# Mutations in a minibinder against anti-sigma F factor

The target was the anti-sigma F factor of Geobacillus stearothermophilus.

Target sequence: MRNEMHLQFSARSENESFARVTVAAFVAQLDPTTDELTEIKTVVSEAVTNAIIHGYNNDPNGIVSISVIIEDGVVHLTVRDEGVGIPDIEEARQPLFTTKPELERSGMGFTIMENFMDEVIVESEVNKGTTVYLKKAYCEKQTLCN

Starting binder: MEEEVYEFESIEELREFLREFYKEMLKPLRVRMKKIRGEDGTIKYYIKEIYEDGDRLVYLSVKIIFDEKTGELDIKLRIRR

Here is the predicted structure of the unmutated complex.
Amino acid sequence: MRNEMHLQFSARSENESFARVTVAAFVAQLDPTTDELTEIKTVVSEAVTNAIIHGYNNDPNGIVSISVIIEDGVVHLTVRDEGVGIPDIEEARQPLFTTKPELERSGMGFTIMENFMDEVIVESEVNKGTTVYLKKAYCEKQTLCN
Amino acid sequence: MEEEVYEFESIEELREFLREFYKEMLKPLRVRMKKIRGEDGTIKYYIKEIYEDGDRLVYLSVKIIFDEKTGELDIKLRIRR
């Protein structure tokens, strides 16, 4: 069973809460726990904030695109900007990344995404923007997840 | 095209090596980073970067596999010039 939703909005800080709530409402169809819903809200917030602040530098002419696909209890979330790309990500990747919390990357919230999601992919190209892909499997039956 | 392969025993060694690599001031063109949390308790990181060095491209690839349960760590770096 596959369902999907697509959003686009201008790179204004007030639109972050709209995006977070809308994605959470869509994912709620999977009957996630309260903690799981909080996690996806946090991840959307970080990814959209990265696009608005780091990708577009709050230029309201920038457009943030979100895609959410639910298939077989798995959420596939994509957040895309067409902003500056690599200059933002270059700062975030130093110091180099690790599985240990004390070696956390600066400022862009990738550690939070990595902690909450099963898969995180970031692709970026100079002056063409950044795409963040996030995947999380949710359980459809409570007894199997417990 | 020349390829160099390095293996490291710790993240600290990898970071030190990359700090020296980044001093070359190469112009970054493309970055792809991927983290997968496996059901077997492993965490896998893949980083692929493309840099411009004059009229040539430099490819950097990092693969890190960490077993959260045992603490085992496998780190491989490839640089292709």

Every structure and every effect on binding described here was predicted by computation, not measured.

1. P28K+R37H+Y45Q+Y51E ranked far worse than its parent, the starting design. In the parent, binder Pro28 rested on target Ile86, binder Arg37 paired backbones with target Asp118, and binder Tyr51 hydrogen-bonded to target Arg93, while binder Tyr45 only grazed target Glu114. The mutant could not be placed reliably on the target, and no single mutation could be blamed.

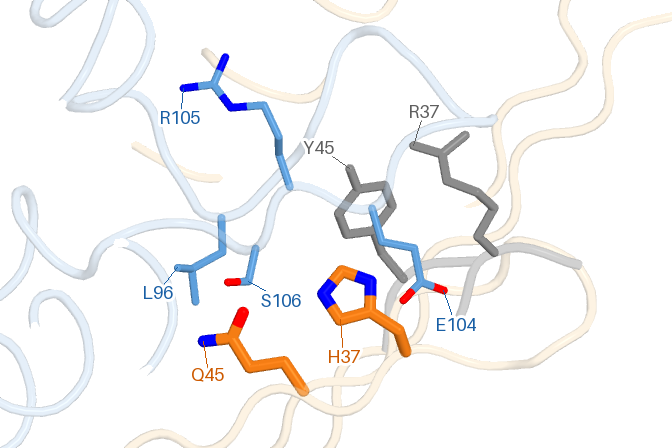
R37H and Y45Q near target Leu96, Glu104, Arg105 and Ser106, with the parent laid onto the new pose, old side chains gray, new ones orange and target residues blue. In every panel, a dashed line is a polar contact in that particular model; the discussion ignores those that don't recur across predictions.

2. Y22K was predicted to bind worse. Tyr22, in the binder's helix, had lain against target Arg93. The lysine instead formed salt bridges with target Asp88 and Glu90, the binder shifted, and its Pro28 and Val31 left target Ile86. The new charge pairs apparently did not repay the lost packing.

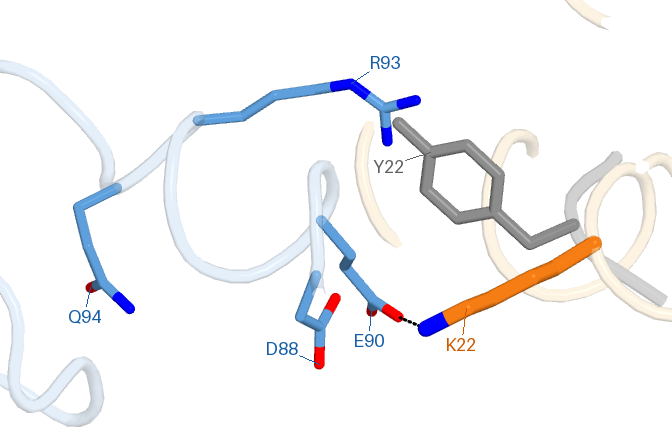
Y22K with target Asp88, Glu90, Arg93 and Gln94.

3. K35F ranked better and became the parent. Position 35 lay in the binder's second strand, which paired with a target strand. The phenylalanine kept the backbone bond to target Val120 and the packing on target Glu114, and added packing on Val120. The lysine's hydrogen bond to the Glu114 backbone disappeared, but binder Arg37 supplied one. The ring probably covered this nonpolar patch better than a flexible, charged chain.

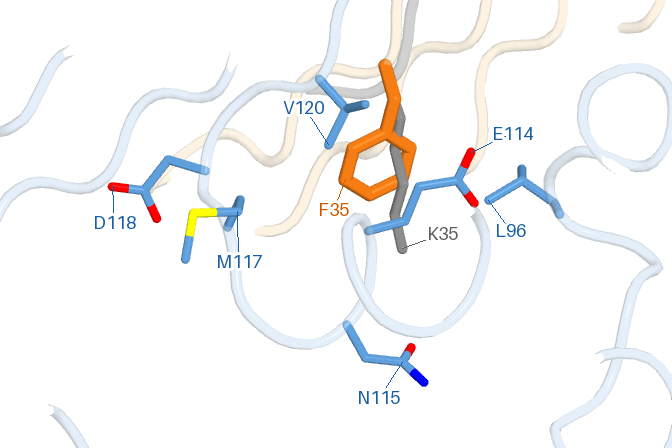
K35F with target Leu96, Glu114, Met117 and Val120.

4. R15M scored level with the parent and was not kept. On the binder's helix, a hydrogen bond to the backbone of target Phe97 gave way to nonpolar contact with that residue. Other contacts came and went, including a lost salt bridge between binder Glu49 and target Arg93, and the changes seemed to balance.

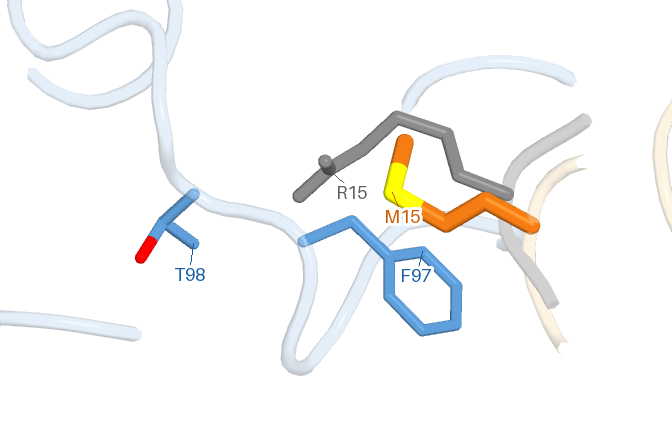
R15M beside target Phe97 and Thr98.

5. K34E+F35I+E39P+Y45A brought no clear predicted change, so the parent stayed. In a shifted pose, binder Ile35 lay against target Phe110, Thr111 and Glu114. Binder Ala45 also reached Phe110, giving up the tyrosine's contacts with target Ala92 and Pro95. Binder Glu34 sat near the like charge of target Glu119, and binder Pro39 made no lasting contact. New packing may have offset the losses.

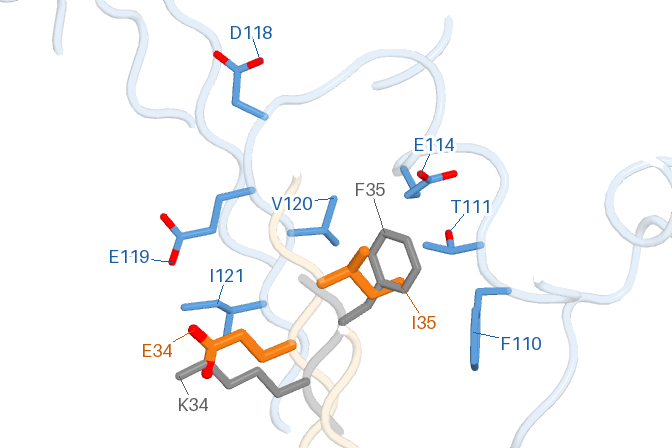
F35I and K34E with target Phe110, Thr111, Glu114, Glu119 and Ile121.

6. R30K left the ranking about where it was and was set aside. Arg30, in the binder's pairing strand, had only brushed the target, whereas the lysine leaned on target Glu125. Exchanging one long positive side chain for another seemed to matter little at so peripheral a position.

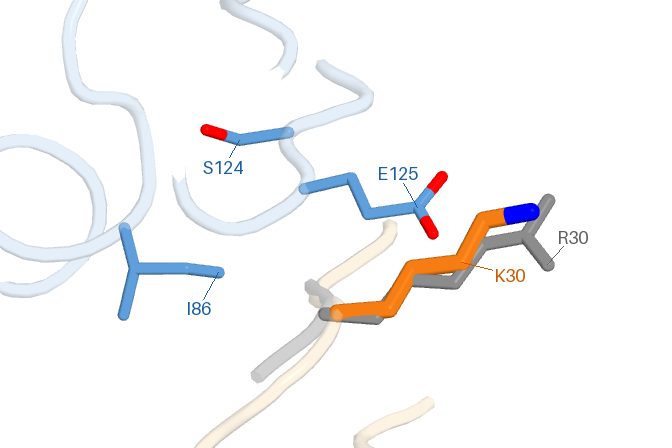
R30K with target Ile86, Ser124 and Glu125.

7. F35V was a predicted loss. Binder Val35 retained the backbone bond to target Val120 and still touched target Glu114, but it no longer packed against Val120, and the pose moved. Valine generally suits strands, yet here it was probably too small to replace the ring.

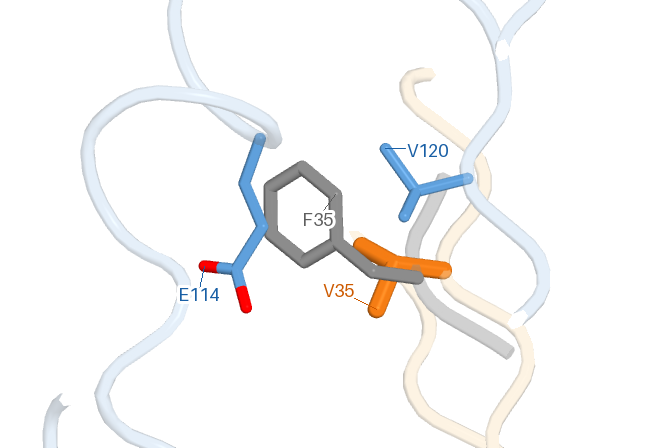
F35V with target Glu114 and Val120, the parent laid onto the new pose.

8. F35Y ranked about the same as the parent, which kept its phenylalanine. Binder Tyr35 preserved the packing on target Glu114 and Val120, supporting the idea that bulk mattered. It also hydrogen-bonded to the Glu114 backbone, but binder Arg37 lost its own bond there, perhaps cancelling any benefit.

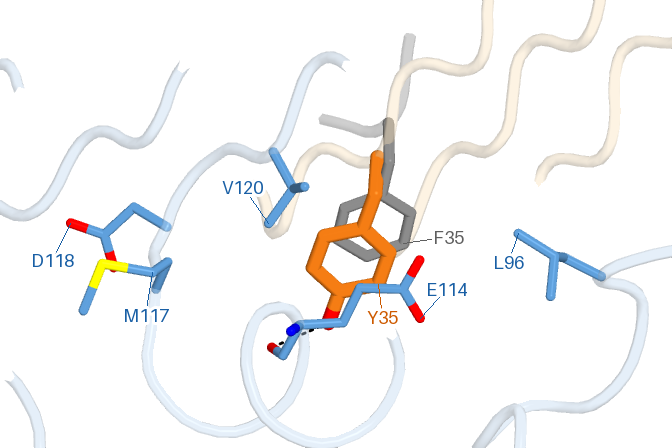
F35Y with target Leu96, Glu114, Asp118 and Val120.

9. R15N+Y22R+P28L+F35Y was neither favored nor disfavored by the calculation, and was not carried forward. Binder Asn15 hardly reached target Leu96, binder Leu28 met target Ile89 instead of Ile86, and binder Tyr35 behaved as before. Binder Arg22 left target Arg93 for salt bridges with Asp88 and Glu90, as the lysine had in trial 2. Those bridges again came without a predicted gain, though the combination hid their individual effect.

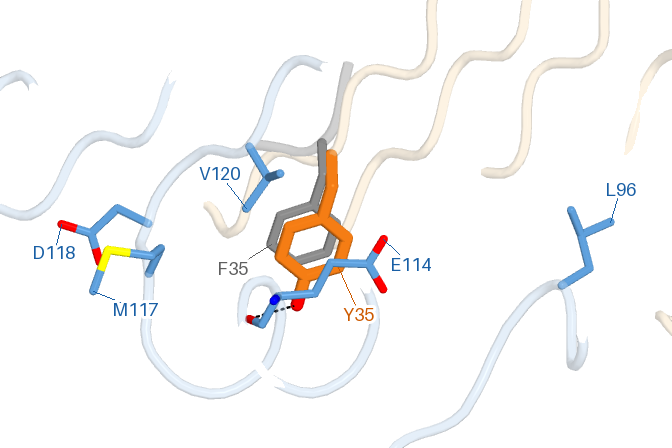
F35Y among target Leu96, Glu114, Met117, Asp118 and Val120.

10. I36D made little difference to the ranking and was dropped. Ile36, in the binder's pairing strand, had rested on target Glu119, and the aspartate put a negative charge beside that acid. Binder Lys34, however, formed a salt bridge with Glu119, which may have compensated for the repulsion.

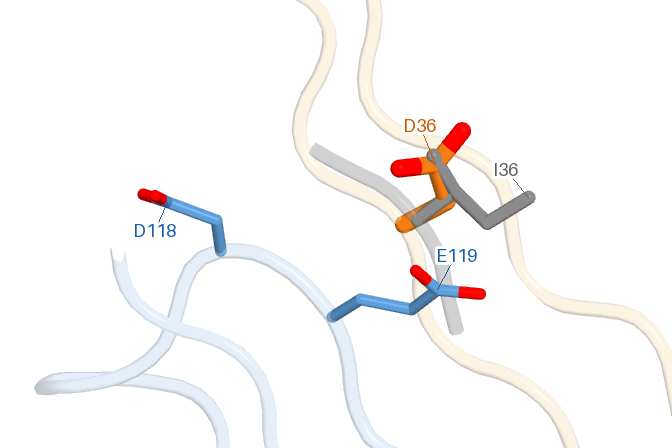
I36D beside target Asp118 and Glu119.

11. I47L scored above the parent and replaced it, joining K35F. At this position in the binder's third strand, both side chains lay against target Arg93, and with leucine present binder Val31 reached that arginine too. Leucine has the same size as isoleucine but branches farther from the backbone, which may have allowed a closer fit around the arginine's nonpolar stem.

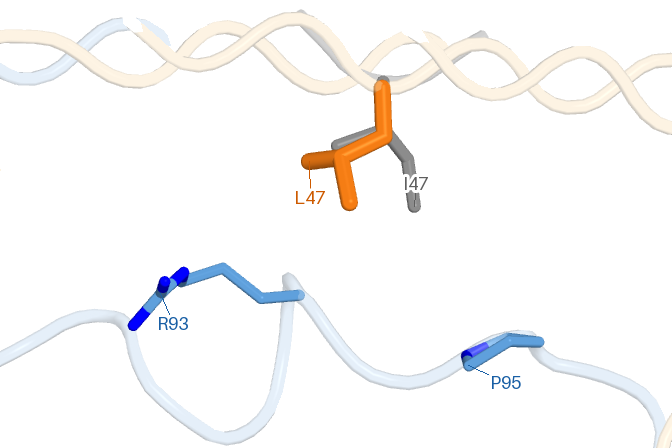
I47L with target Arg93 and Pro95.

12. E2S+R15N+G38Y+Y45T ranked slightly worse. Binder positions 2 and 38 had no stable target contact before or after, while binder Asn15 bonded to the backbone of target Pro95 and Phe97. Binder Tyr45 had bonded to the backbone of target Ala92 and Arg93 and covered Pro95; the smaller threonine touched Phe97 instead. The binder shifted, and its Val31 and Glu49 lost hold of target Arg93, a plausible cost that could not be assigned to one mutation.

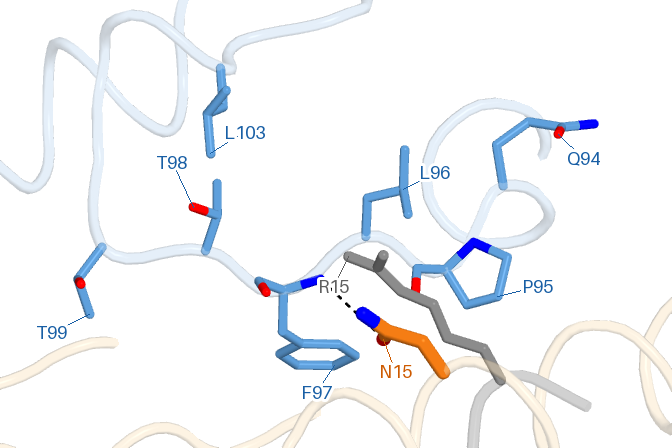
R15N near target Pro95, Leu96, Phe97 and Thr98.

13. E39P scored on a par with the parent and was not adopted. Neither glutamate nor proline in this binder loop touched the target consistently, so stiffening the loop appeared to have little bearing on the interface.

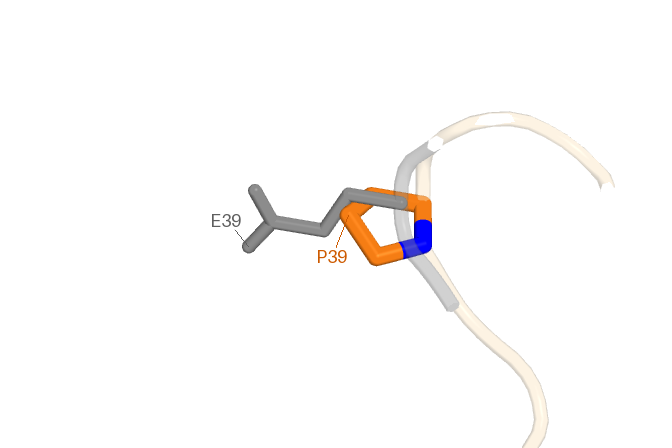
E39P, with no target residue near enough to be drawn.

14. R15N, on its own, was disfavored by the calculation. Binder Arg15 had bonded to the backbone of target Pro95 and lain against Thr98. The asparagine made hydrogen bonds along the target backbone from Pro95 to Thr98, but binder Val31 and Tyr51 lost their contacts with target Arg93, and binder Tyr45 came off Pro95. Engaging that loop with a short polar side chain may have disturbed more valuable contacts nearby.

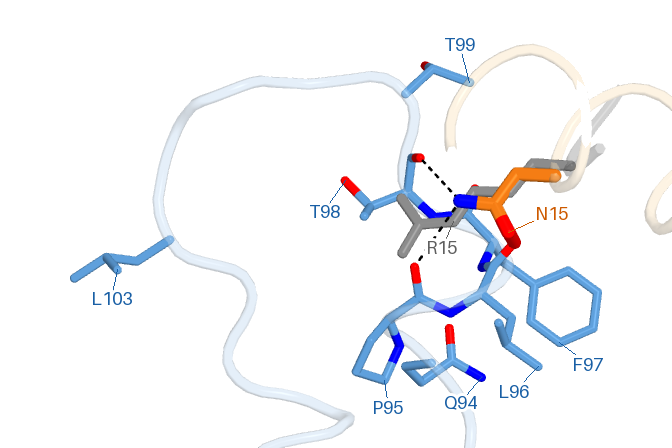
R15N with target Gln94 through Thr99 and Leu103.

15. R15M+Y22R+K27P+R30K gave a predicted gain and became the parent. Binder Met15 settled on target Pro95. Binder Arg22 lay along target Arg93 and bonded to its backbone despite their like charges, where the tyrosine had by now made only glancing contact. Binder Pro27 had no lasting target contact, and binder Lys30 remained marginal. R15M and R30K had each been neutral in an earlier parent, so the new hold on Arg93 or a stiffer loop may have helped, but neither was isolated.

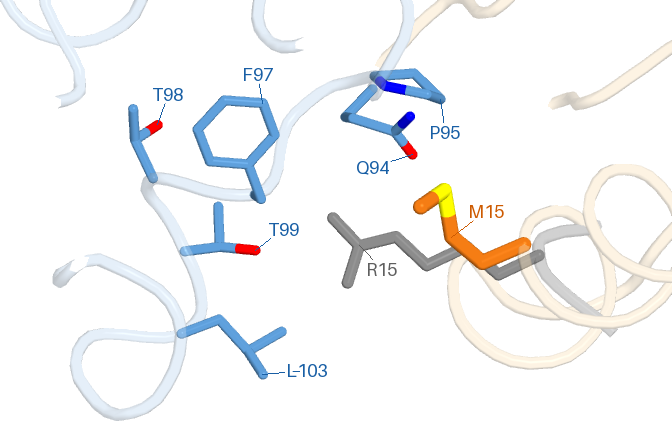
R15M with target Gln94, Pro95, Phe97 and Thr98.

16. K34E was predicted to bind about as well as the parent, which was retained. In the binder's pairing strand, lysine and glutamate both rested on target Ile121. That contact probably relied on the nonpolar stem they share, leaving the charge free to vary.

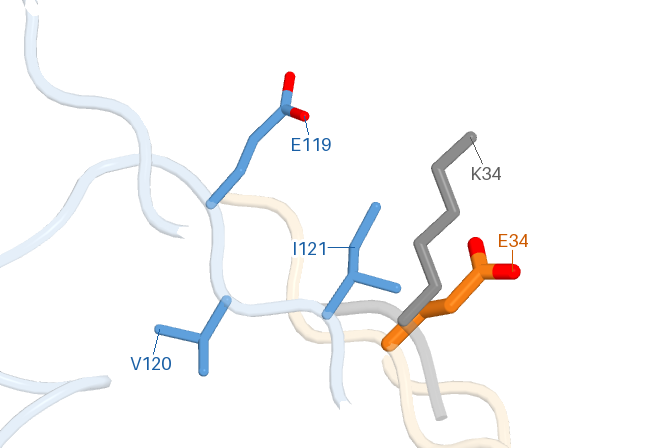
K34E with target Glu119, Val120 and Ile121.

17. E2S+M15N+K34E+Y45P scored far below the parent. Binder Ser2 made no stable contact, and binder Glu34 stayed on target Ile121. Binder positions 15 and 45 both left target Pro95, the asparagine bonding to the backbone of target Leu96 and the proline touching target Phe97. Binder Leu14 also lost Pro95, and binder Arg22 lost target Arg93. Proline lacks a backbone NH and may have distorted the third strand, although Asn15, unfavorable in trial 14, could have shared the blame.

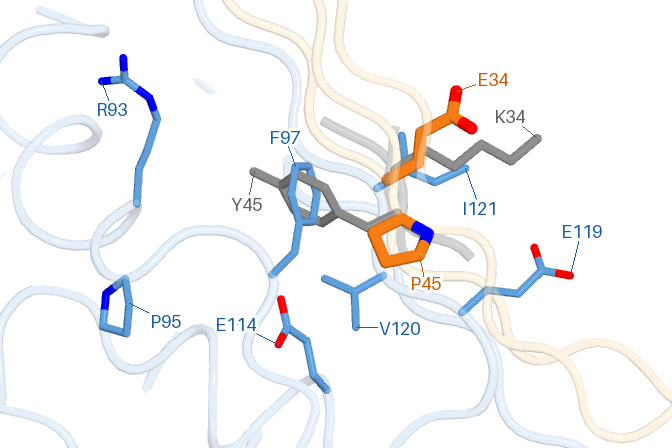
Y45P and K34E with target Arg93, Pro95, Phe97, Glu119 and Ile121.

The best design overall came from trial 15. It carried R15M+Y22R+K27P+R30K+K35F+I47L and ranked far better than the start, with a confidently predicted interface.

Final binder: MEEEVYEFESIEELMEFLREFRKEMLPPLKVRMKFIRGEDGTIKYYLKEIYEDGDRLVYLSVKIIFDEKTGELDIKLRIRR

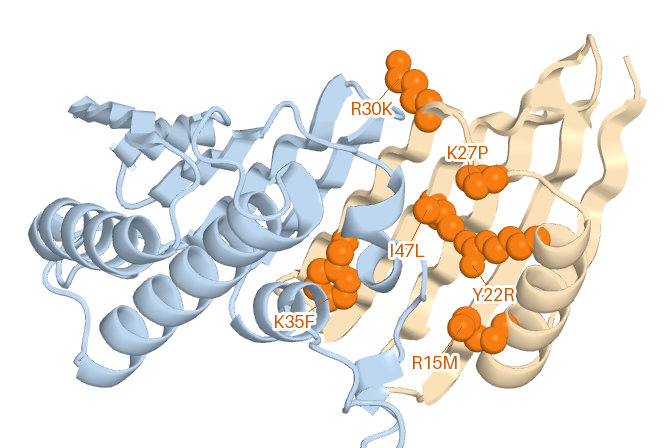
The final complex, with the target pale blue, the binder pale orange and side chains that differ from the start as orange spheres.

The predictions favored a binder whose second strand paired with the target between Asp118 and Val126, through the backbone of binder positions 29, 31, 33, 35 and 37. Position 35 did best with a large uncharged side chain: phenylalanine and tyrosine covered target Glu114 and Val120, and isoleucine held level in one combination. Binder positions 34 and 36 tolerated a negative charge.

They also favored close packing around target Arg93 and Pro95. Around Arg93, leucine outranked isoleucine at binder position 47, accompanied by binder Arg22 and Val31, a salt bridge from Glu49 and a hydrogen bond from Tyr51. Pro95 was covered by the binder's largely nonpolar Leu14, Met15, Tyr45 and Ile64.

The calculation disfavored valine or lysine at binder position 35, lysine at 22 and asparagine at 15. The largest predicted losses came from combinations that included Y45P or Y45Q+Y51E. Extra hydrogen bonds or salt bridges brought no predicted gain when they came at the expense of packing on target Arg93 and Pro95.